# Substitutions in a nanobody against an anti-sigma factor antagonist

The target is an anti-sigma factor antagonist from Streptomycetaceae.

Target sequence: MSPYLRTRTIDGCVVAELSGEIDIVAAMEITPPLDALTRAPGPGLVVDLEPVDFIDCSGLSVLCRVRSRVRGNGGQVQFVCSRPPTLKVLRATGLLNAFRPVPSVYEALARIGRP

Starting nanobody, numbered sequentially rather than by an antibody scheme: QVQLVESGGGLVQAGGSLRLSCAASGLTFSDYLMAWFRRAPGKEREFVAAILDALDRTYYADSVKGRFTISRDHAKNTVSLQMNSLRPEDTAVYYCAAFRVPVIGGSVFLLDDYYWGQGTRVTVSA

This is the structural model for those sequences.
Amino acid sequence: MSPYLRTRTIDGCVVAELSGEIDIVAAMEITPPLDALTRAPGPGLVVDLEPVDFIDCSGLSVLCRVRSRVRGNGGQVQFVCSRPPTLKVLRATGLLNAFRPVPSVYEALARIGRP
Amino acid sequence: QVQLVESGGGLVQAGGSLRLSCAASGLTFSDYLMAWFRRAPGKEREFVAAILDALDRTYYADSVKGRFTISRDHAKNTVSLQMNSLRPEDTAVYYCAAFRVPVIGGSVFLLDDYYWGQGTRVTVSA
Repeated sequence: MSPYLRTRTIDGCVVAELSGEIDIVAAMEITPPLDALTRAPGPGLVVDLEPVDFIDCSGLSVLCRVRSRVRGNGGQVQFVCSRPPTLKVLRATGLLNAFRPVPSVYEALARIGRP
Repeated sequence: QVQLVESGGGLVQAGGSLRLSCAASGLTFSDYLMAWFRRAPGKEREFVAAILDALDRTYYADSVKGRFTISRDHAKNTVSLQMNSLRPEDTAVYYCAAFRVPVIGGSVFLLDDYYWGQGTRVTVSA
């Protein structure tokens, strides 16, 4: 079990919760299980970034990979983030508009299935 | 085509040593983070050690720091894992992995495609 990734199912959607410092070691550990989650179409995926303490370009690359794979399968992905340091990284790297994070898992689940 | 073939597994008594080797073909180390993972019976695969050739950096799981050493040999295109002071909890199938890391801005790493070997079994008896 990776200390950086936990998964659970809520209302048929998978919630992938990232935790801690998401650097190259974490990115390497979480990519294979995230690829497994995104290999086939599903009802929706929530990526919860609230427990993330730090994320760098390696971690952001994993998030972009997840988004690309889910969208390539015609699925929906929603990102959860309300913490200012993490939002600042997303803004600085130009990912805020692509990820459009919401402040809670509840709001992310509500968005899945809405145009 | 990238291929990774592990060797060097076997049975060893606790306190002993073993050296694993991973022969890589279809890649150059400068583009890759080379790693060892392991899967113990009934458990999920876990990170053991990695070497980032481009920056000459090594990484270790806390459980193996000071006991295991990762290295590479560019001439043979191999990555090795020297395992010392082995314990029964080190018993696992050990996998070589290669994670393609395009270098952008020197210290920034992006994960892309990755590959696994078939694994080599290590058994550490009490």

All structures and binding effects here are computed predictions, so experiments might show something different.

## F99G

True or false: F99G would boost the binder's affinity for the target.

Prediction: False; affinity goes down.

Phe99, in the binder's CDR3 loop, rests against target Met28. With glycine there, the model finds no reliable binding arrangement. Removing the ring probably costs hydrophobic contact and loosens the loop.

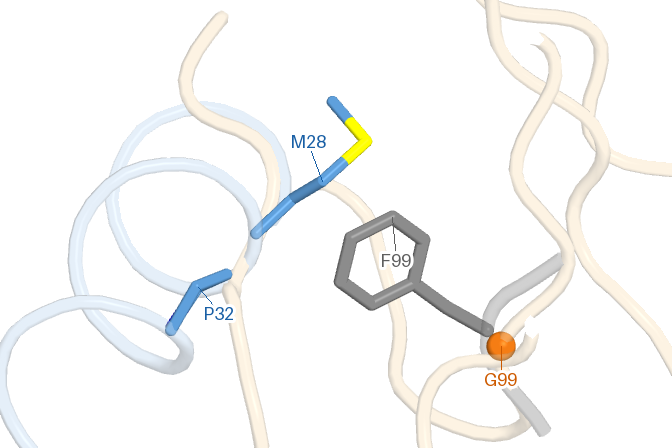
F99G overlaid on the earlier pose, with the old side chain gray, the new residue orange, and target Met28 and Pro32 blue. The close-ups each come from a single predicted structure, whose polar contacts are dashed; the discussion ignores those that don't recur across predictions.

## L110D

Is the L110D variant predicted to bind the target more strongly?

Prediction: No, it appears to bind more weakly.

Leu110 in CDR3 only grazes target Ser61, yet the aspartate variant cannot be placed with confidence. A charged group may be costly where the target restricts its access to water.

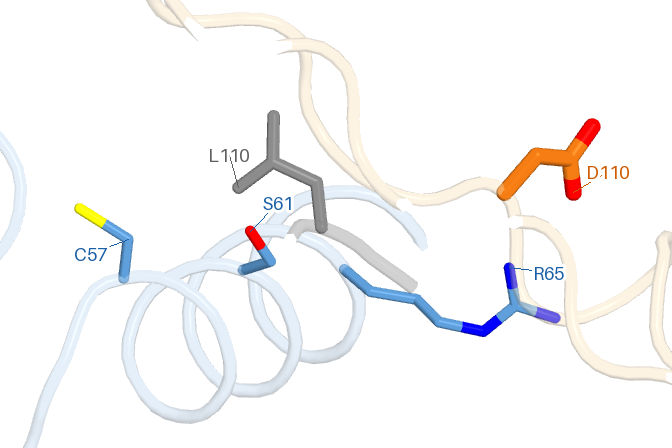
L110D overlaid on the earlier pose, with target Cys57, Ser61 and Arg65.

## Y59L

How would binding shift if the binder took on Y59L?

Prediction: It would likely weaken.

Tyr59 in CDR2 lies against Ile24 and Val25 on a target helix. Leucine leaves the binding mode uncertain, suggesting that a smaller hydrophobic group cannot replace the broad ring.

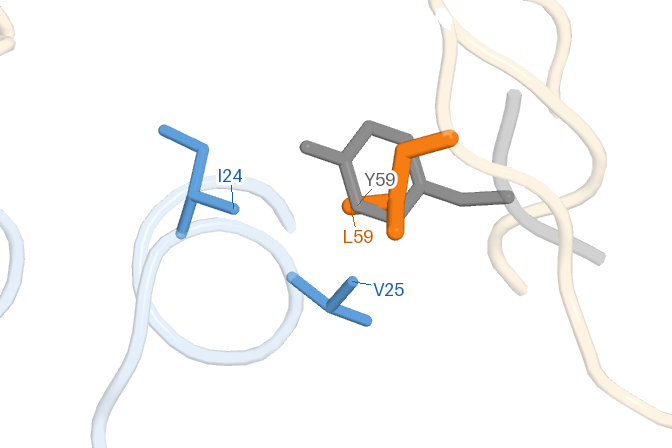
Y59L beside target Ile24 and Val25.

## S107Q

Is binding preserved, improved, or reduced following S107Q?

Prediction: Improved.

Ser107 in CDR3 has no consistent partner, whereas glutamine reaches target Cys57. Its extra length plausibly closes a gap that serine cannot span. This variant replaces the starting design as the current lead.

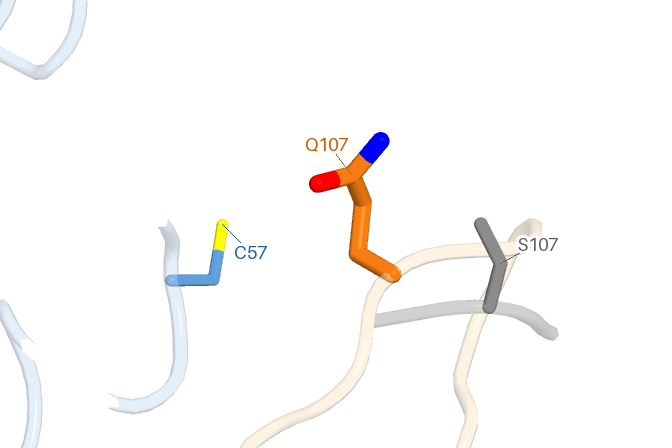
S107Q beside target Cys57.

## L33I

Does the L33I variant retain less affinity than the current lead?

Prediction: No, it holds much more.

At this CDR1 position, both side chains touch target Ile24 and Met28, and the substitution costs binder Val101 its contact with target Ile24. The contacts therefore don't explain the gain, though isoleucine's branch near the backbone may fit the space better. L33I joins S107Q in the current lead.

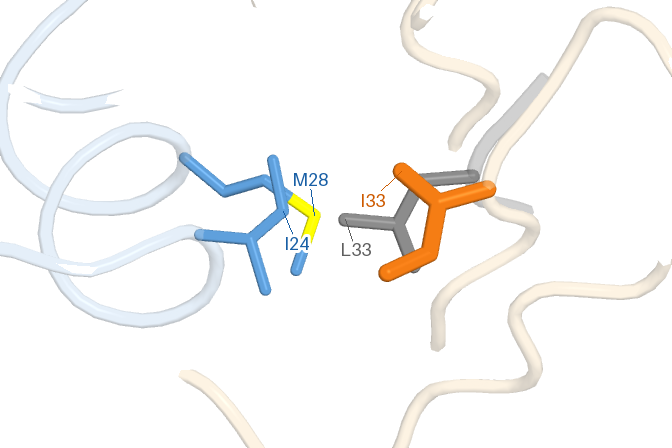
L33I with target Ile24 and Met28.

## Y114G

Which direction does affinity move with Y114G?

Prediction: Sharply downward.

Tyr114 in CDR3 covers target Thr31, Pro32 and Asp35, and hydrogen-bonds to that aspartate. Glycine offers neither a ring nor a hydroxyl, which probably explains why no dependable complex emerges.

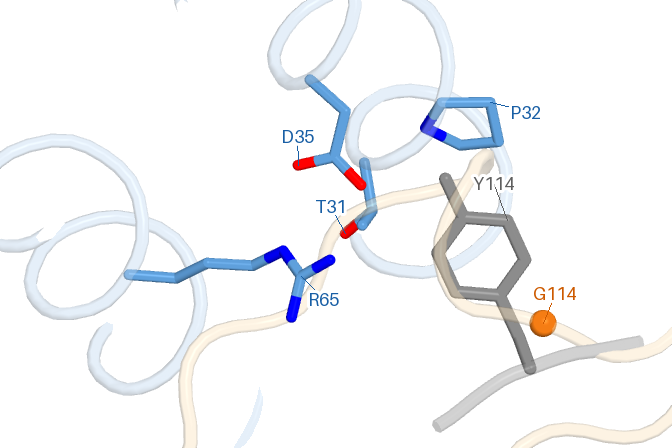
Y114G overlaid on the earlier pose, with target Thr31, Pro32, Asp35 and Arg65.

## F109L

True or false: F109L would raise affinity for the target.

Prediction: False; affinity falls steeply.

Phe109 in CDR3 sits against target Cys57, while leucine makes no lasting contact. Aromatic rings often pair well with sulfur, and leucine may lack the necessary reach or flat face.

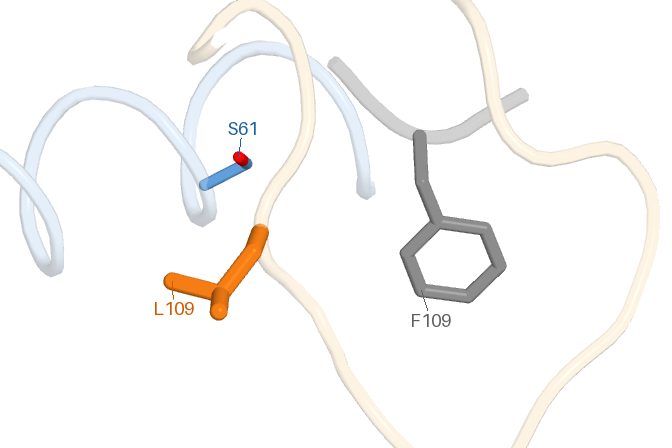
F109L near target Ser61, with the earlier binder overlaid on the new pose.

## I33F

Is the I33F variant expected to bind more strongly?

Prediction: No, it appears to bind far more weakly.

Like isoleucine, phenylalanine meets target Ile24 and Met28. Elsewhere, however, binder Gln107 leaves target Cys57, and the backbone hydrogen bond between binder Val108 and target Ser58 disappears. The larger ring may keep its own contacts while pushing CDR3 out of position.

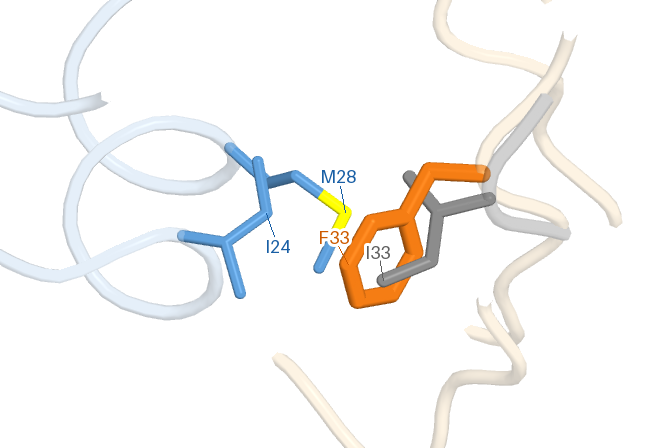
I33F with target Ile24 and Met28.

## L111E

How would binding change if the binder carried L111E?

Prediction: It would likely weaken a great deal.

Leu111 in CDR3 just brushes target Arg65. Glutamate could in principle form a salt bridge there, but it finds no stable target partner. So small a contact change hardly explains the loss; perhaps leucine helps shape the loop.

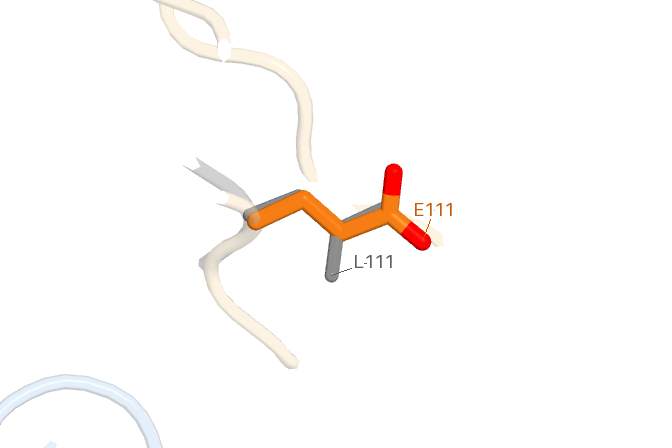
L111E, with no target residue close enough to show.

## L110Y

Does L110Y leave binding preserved, improved, or reduced?

Prediction: Reduced.

In the current lead, Leu110 nestles against target Ala27 and Met28, and its backbone hydrogen-bonds to target Ser61. Tyrosine keeps only a faint touch on that serine. Binder Gln107 and Phe109 also lose target Cys57, and binder Val108 loses its bond to target Ser58. The ring seems too bulky for this stretch to settle.

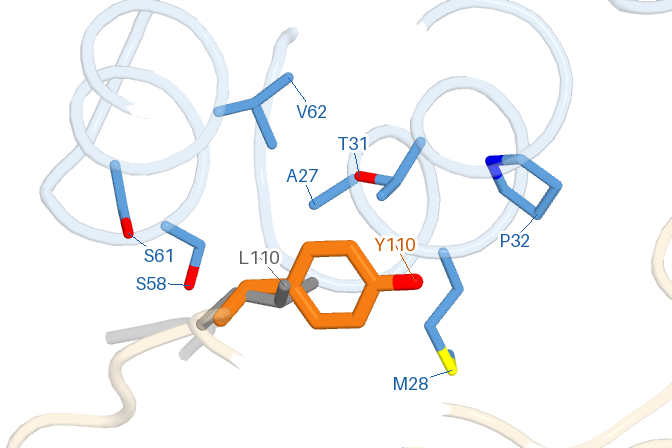
L110Y among target residues including Ala27, Met28, Ser58 and Ser61.

## A35L

Does the A35L variant retain less affinity than the current lead?

Prediction: Yes, it retains far less.

Ala35 in CDR1 touches target Met28 with just a methyl group for a side chain. Leucine yields no convincing bound structure, probably because it crowds the space the methionine occupies.

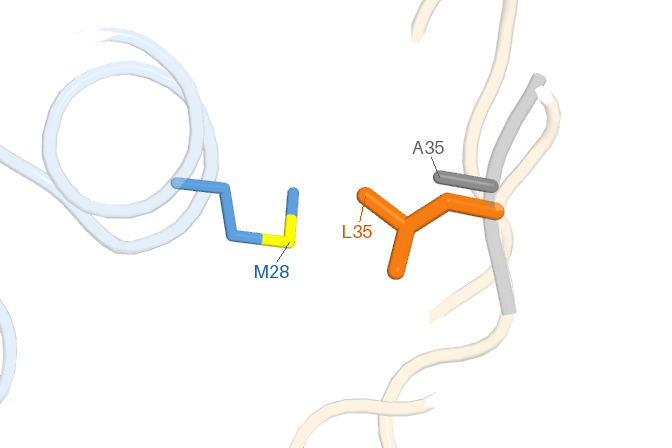
A35L beside target Met28.

## F109T

Which way does affinity move with F109T?

Prediction: Downward, by a wide margin.

The contact between binder Phe109 and target Cys57 gives way to a glancing one with target Ser61. Both hydrophobic leucine and small, polar threonine fall short, pointing to a need for the ring's size and shape.

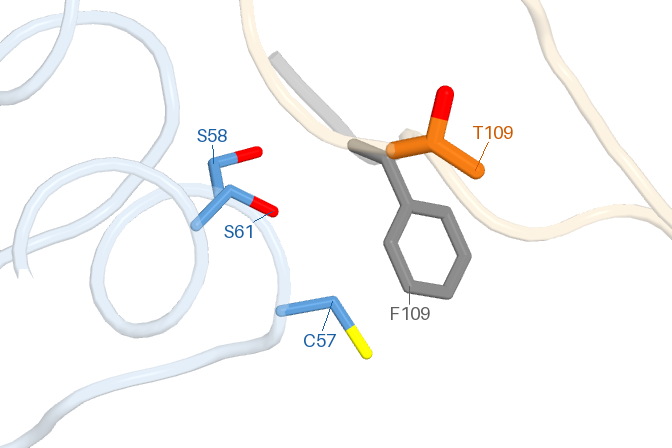
F109T with target Cys57, Ser58 and Ser61.

## L110N

True or false: L110N would increase the binder's affinity.

Prediction: False; affinity drops substantially.

Asparagine keeps the backbone hydrogen bond to target Ser61 but gives up leucine's packing against target Ala27 and Met28. Binder Val108 also loses its bond to target Ser58. Since asparagine is fairly close to leucine in size, polarity is the likely problem.

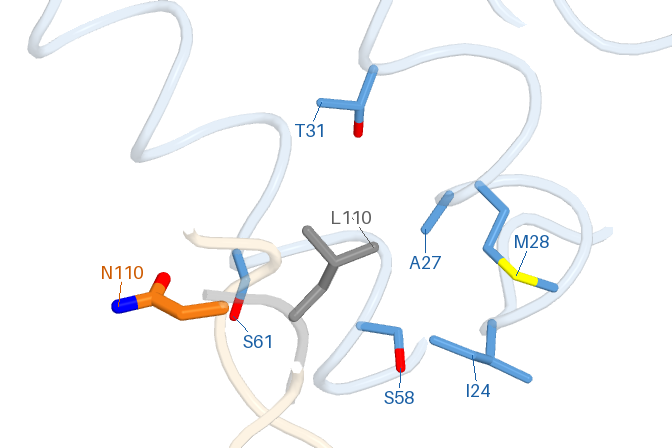
L110N among target residues including Ala27, Met28, Ser58 and Ser61.

## Y59I

Is the Y59I variant predicted to bind more tightly?

Prediction: No, it appears to bind much more weakly.

Isoleucine retains tyrosine's contact with target Val25 but misses Ile24. Binder Val108 loses target Ile24 and Ser58, and binder Gln107 loses target Cys57. New backbone hydrogen bonds, from binder Phe47 to target Glu29 and binder Leu111 to target Arg65, apparently cannot compensate. Without the ring, the nanobody may sit differently.

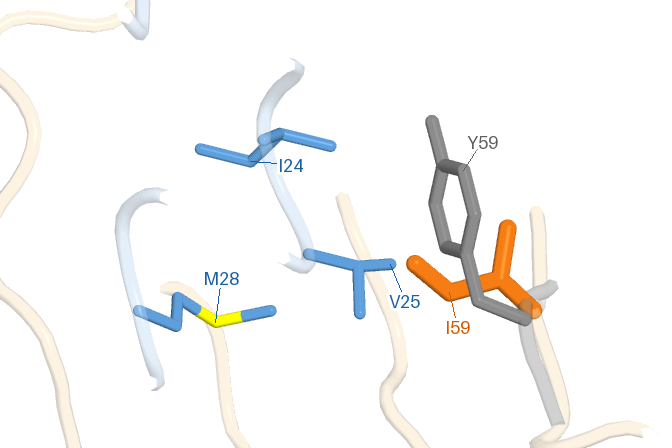
Y59I with target Ile24, Val25 and Met28.

## A35F

How would binding shift with A35F?

Prediction: It would probably weaken severely.

Binder Ala35 already reaches target Met28, and with phenylalanine the model cannot settle on a trustworthy complex. Together with the leucine variant, this suggests there is little room to spare.

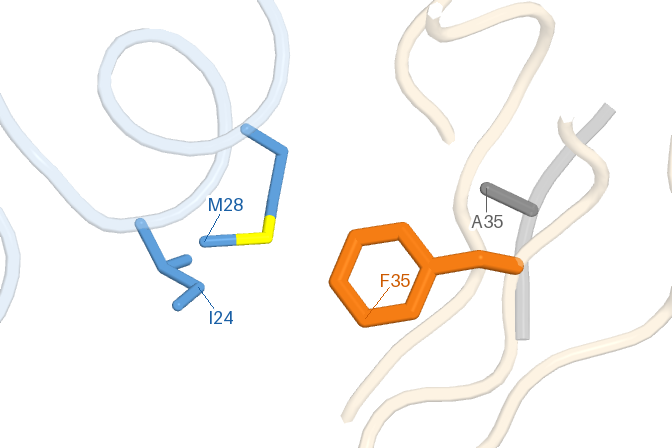
A35F with target Ile24 and Met28.

## Y114I

Is binding preserved, improved, or reduced after Y114I?

Prediction: Greatly reduced.

Tyrosine's fit against target Thr31, Pro32 and Asp35 gives way to an uncertain placement. Isoleucine supplies bulk that glycine lacks, so the two losses suggest a need for the ring, its hydrogen-bonding hydroxyl, or both.

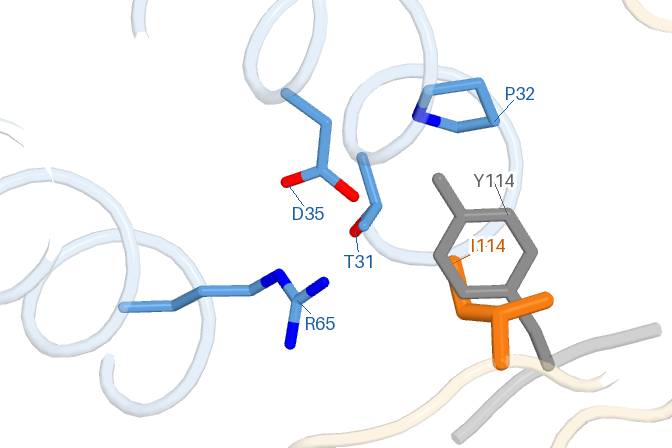
Y114I with target Thr31, Pro32, Asp35 and Arg65.

## L110K

Does the L110K variant keep less affinity than the current lead?

Prediction: Yes, much less.

Lysine loses leucine's contacts with target Ala27 and Met28, and merely skims target Ser61 without the hydrogen bond. Binder Gln107 and Phe109 part from target Cys57, and binder Val108 no longer bonds to target Ser58. Either charge seems poorly suited to this partly hydrophobic site.

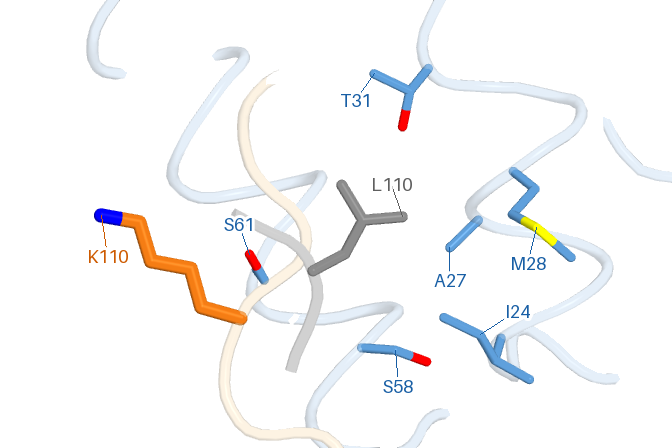
L110K among target residues including Ala27, Met28, Ser58 and Ser61.

## P102D

In which direction does P102D move affinity?

Prediction: Upward.

Neither proline nor aspartate at this CDR3 position makes a persistent target contact, so direct interactions don't explain the gain. Replacing proline may let the backbone relax, or aspartate may suit exposure to water. P102D is carried into the current lead.

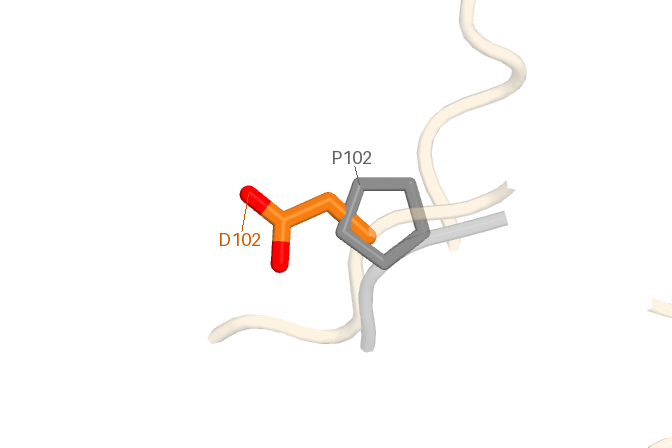
P102D, with no target residue near enough to show.

## The final design: L33I/P102D/S107Q

The best design overall carries L33I/P102D/S107Q. It is predicted to bind far better than the starting nanobody, and its interface is modelled with confidence.

Final sequence: QVQLVESGGGLVQAGGSLRLSCAASGLTFSDYIMAWFRRAPGKEREFVAAILDALDRTYYADSVKGRFTISRDHAKNTVSLQMNSLRPEDTAVYYCAAFRVDVIGGQVFLLDDYYWGQGTRVTVSA

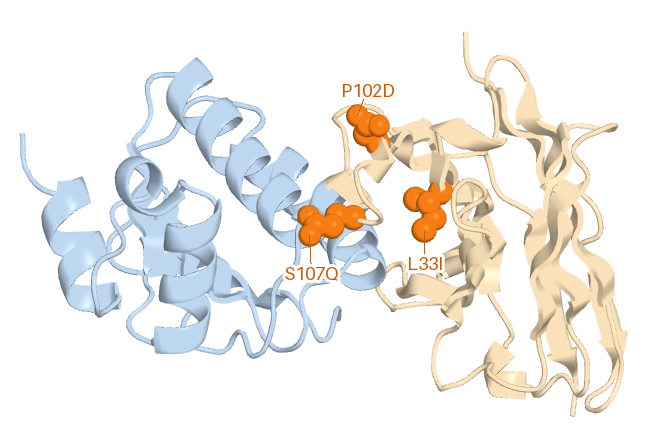
The final complex, with the target pale blue, the binder pale orange and the L33I/P102D/S107Q side chains as orange spheres.

## What this target wants from a binder

The predictions favor a close hydrophobic fit around target Ile24, Val25 and especially Met28. Binder Ile33, Ala35 and Phe99 surround that methionine, along with the untested framework residues Phe37 and Phe47. Shape appears to matter more than bulk: position 33 prefers isoleucine to leucine or phenylalanine, and position 35 does best staying small.

They also favor keeping the binder's aromatic rings: Tyr59 against target Ile24 and Val25, Phe99 against Met28, Phe109 against Cys57, and Tyr114 across Thr31, Pro32 and Asp35.

Along target Cys57 to Arg65, the favored CDR3 has glutamine at 107 and leucines at 110 and 111, with backbone hydrogen bonds to target Ser58, Ser61 and Arg65. Binder Asp112 also forms a salt bridge with that arginine. Away from the contact surface, binder position 102 prefers aspartate to proline.

The substitutions to avoid, according to the predictions, are those that remove these rings, enlarge binder positions 33 or 35, put a polar, charged or bulkier side chain at 110, or place glutamate at 111.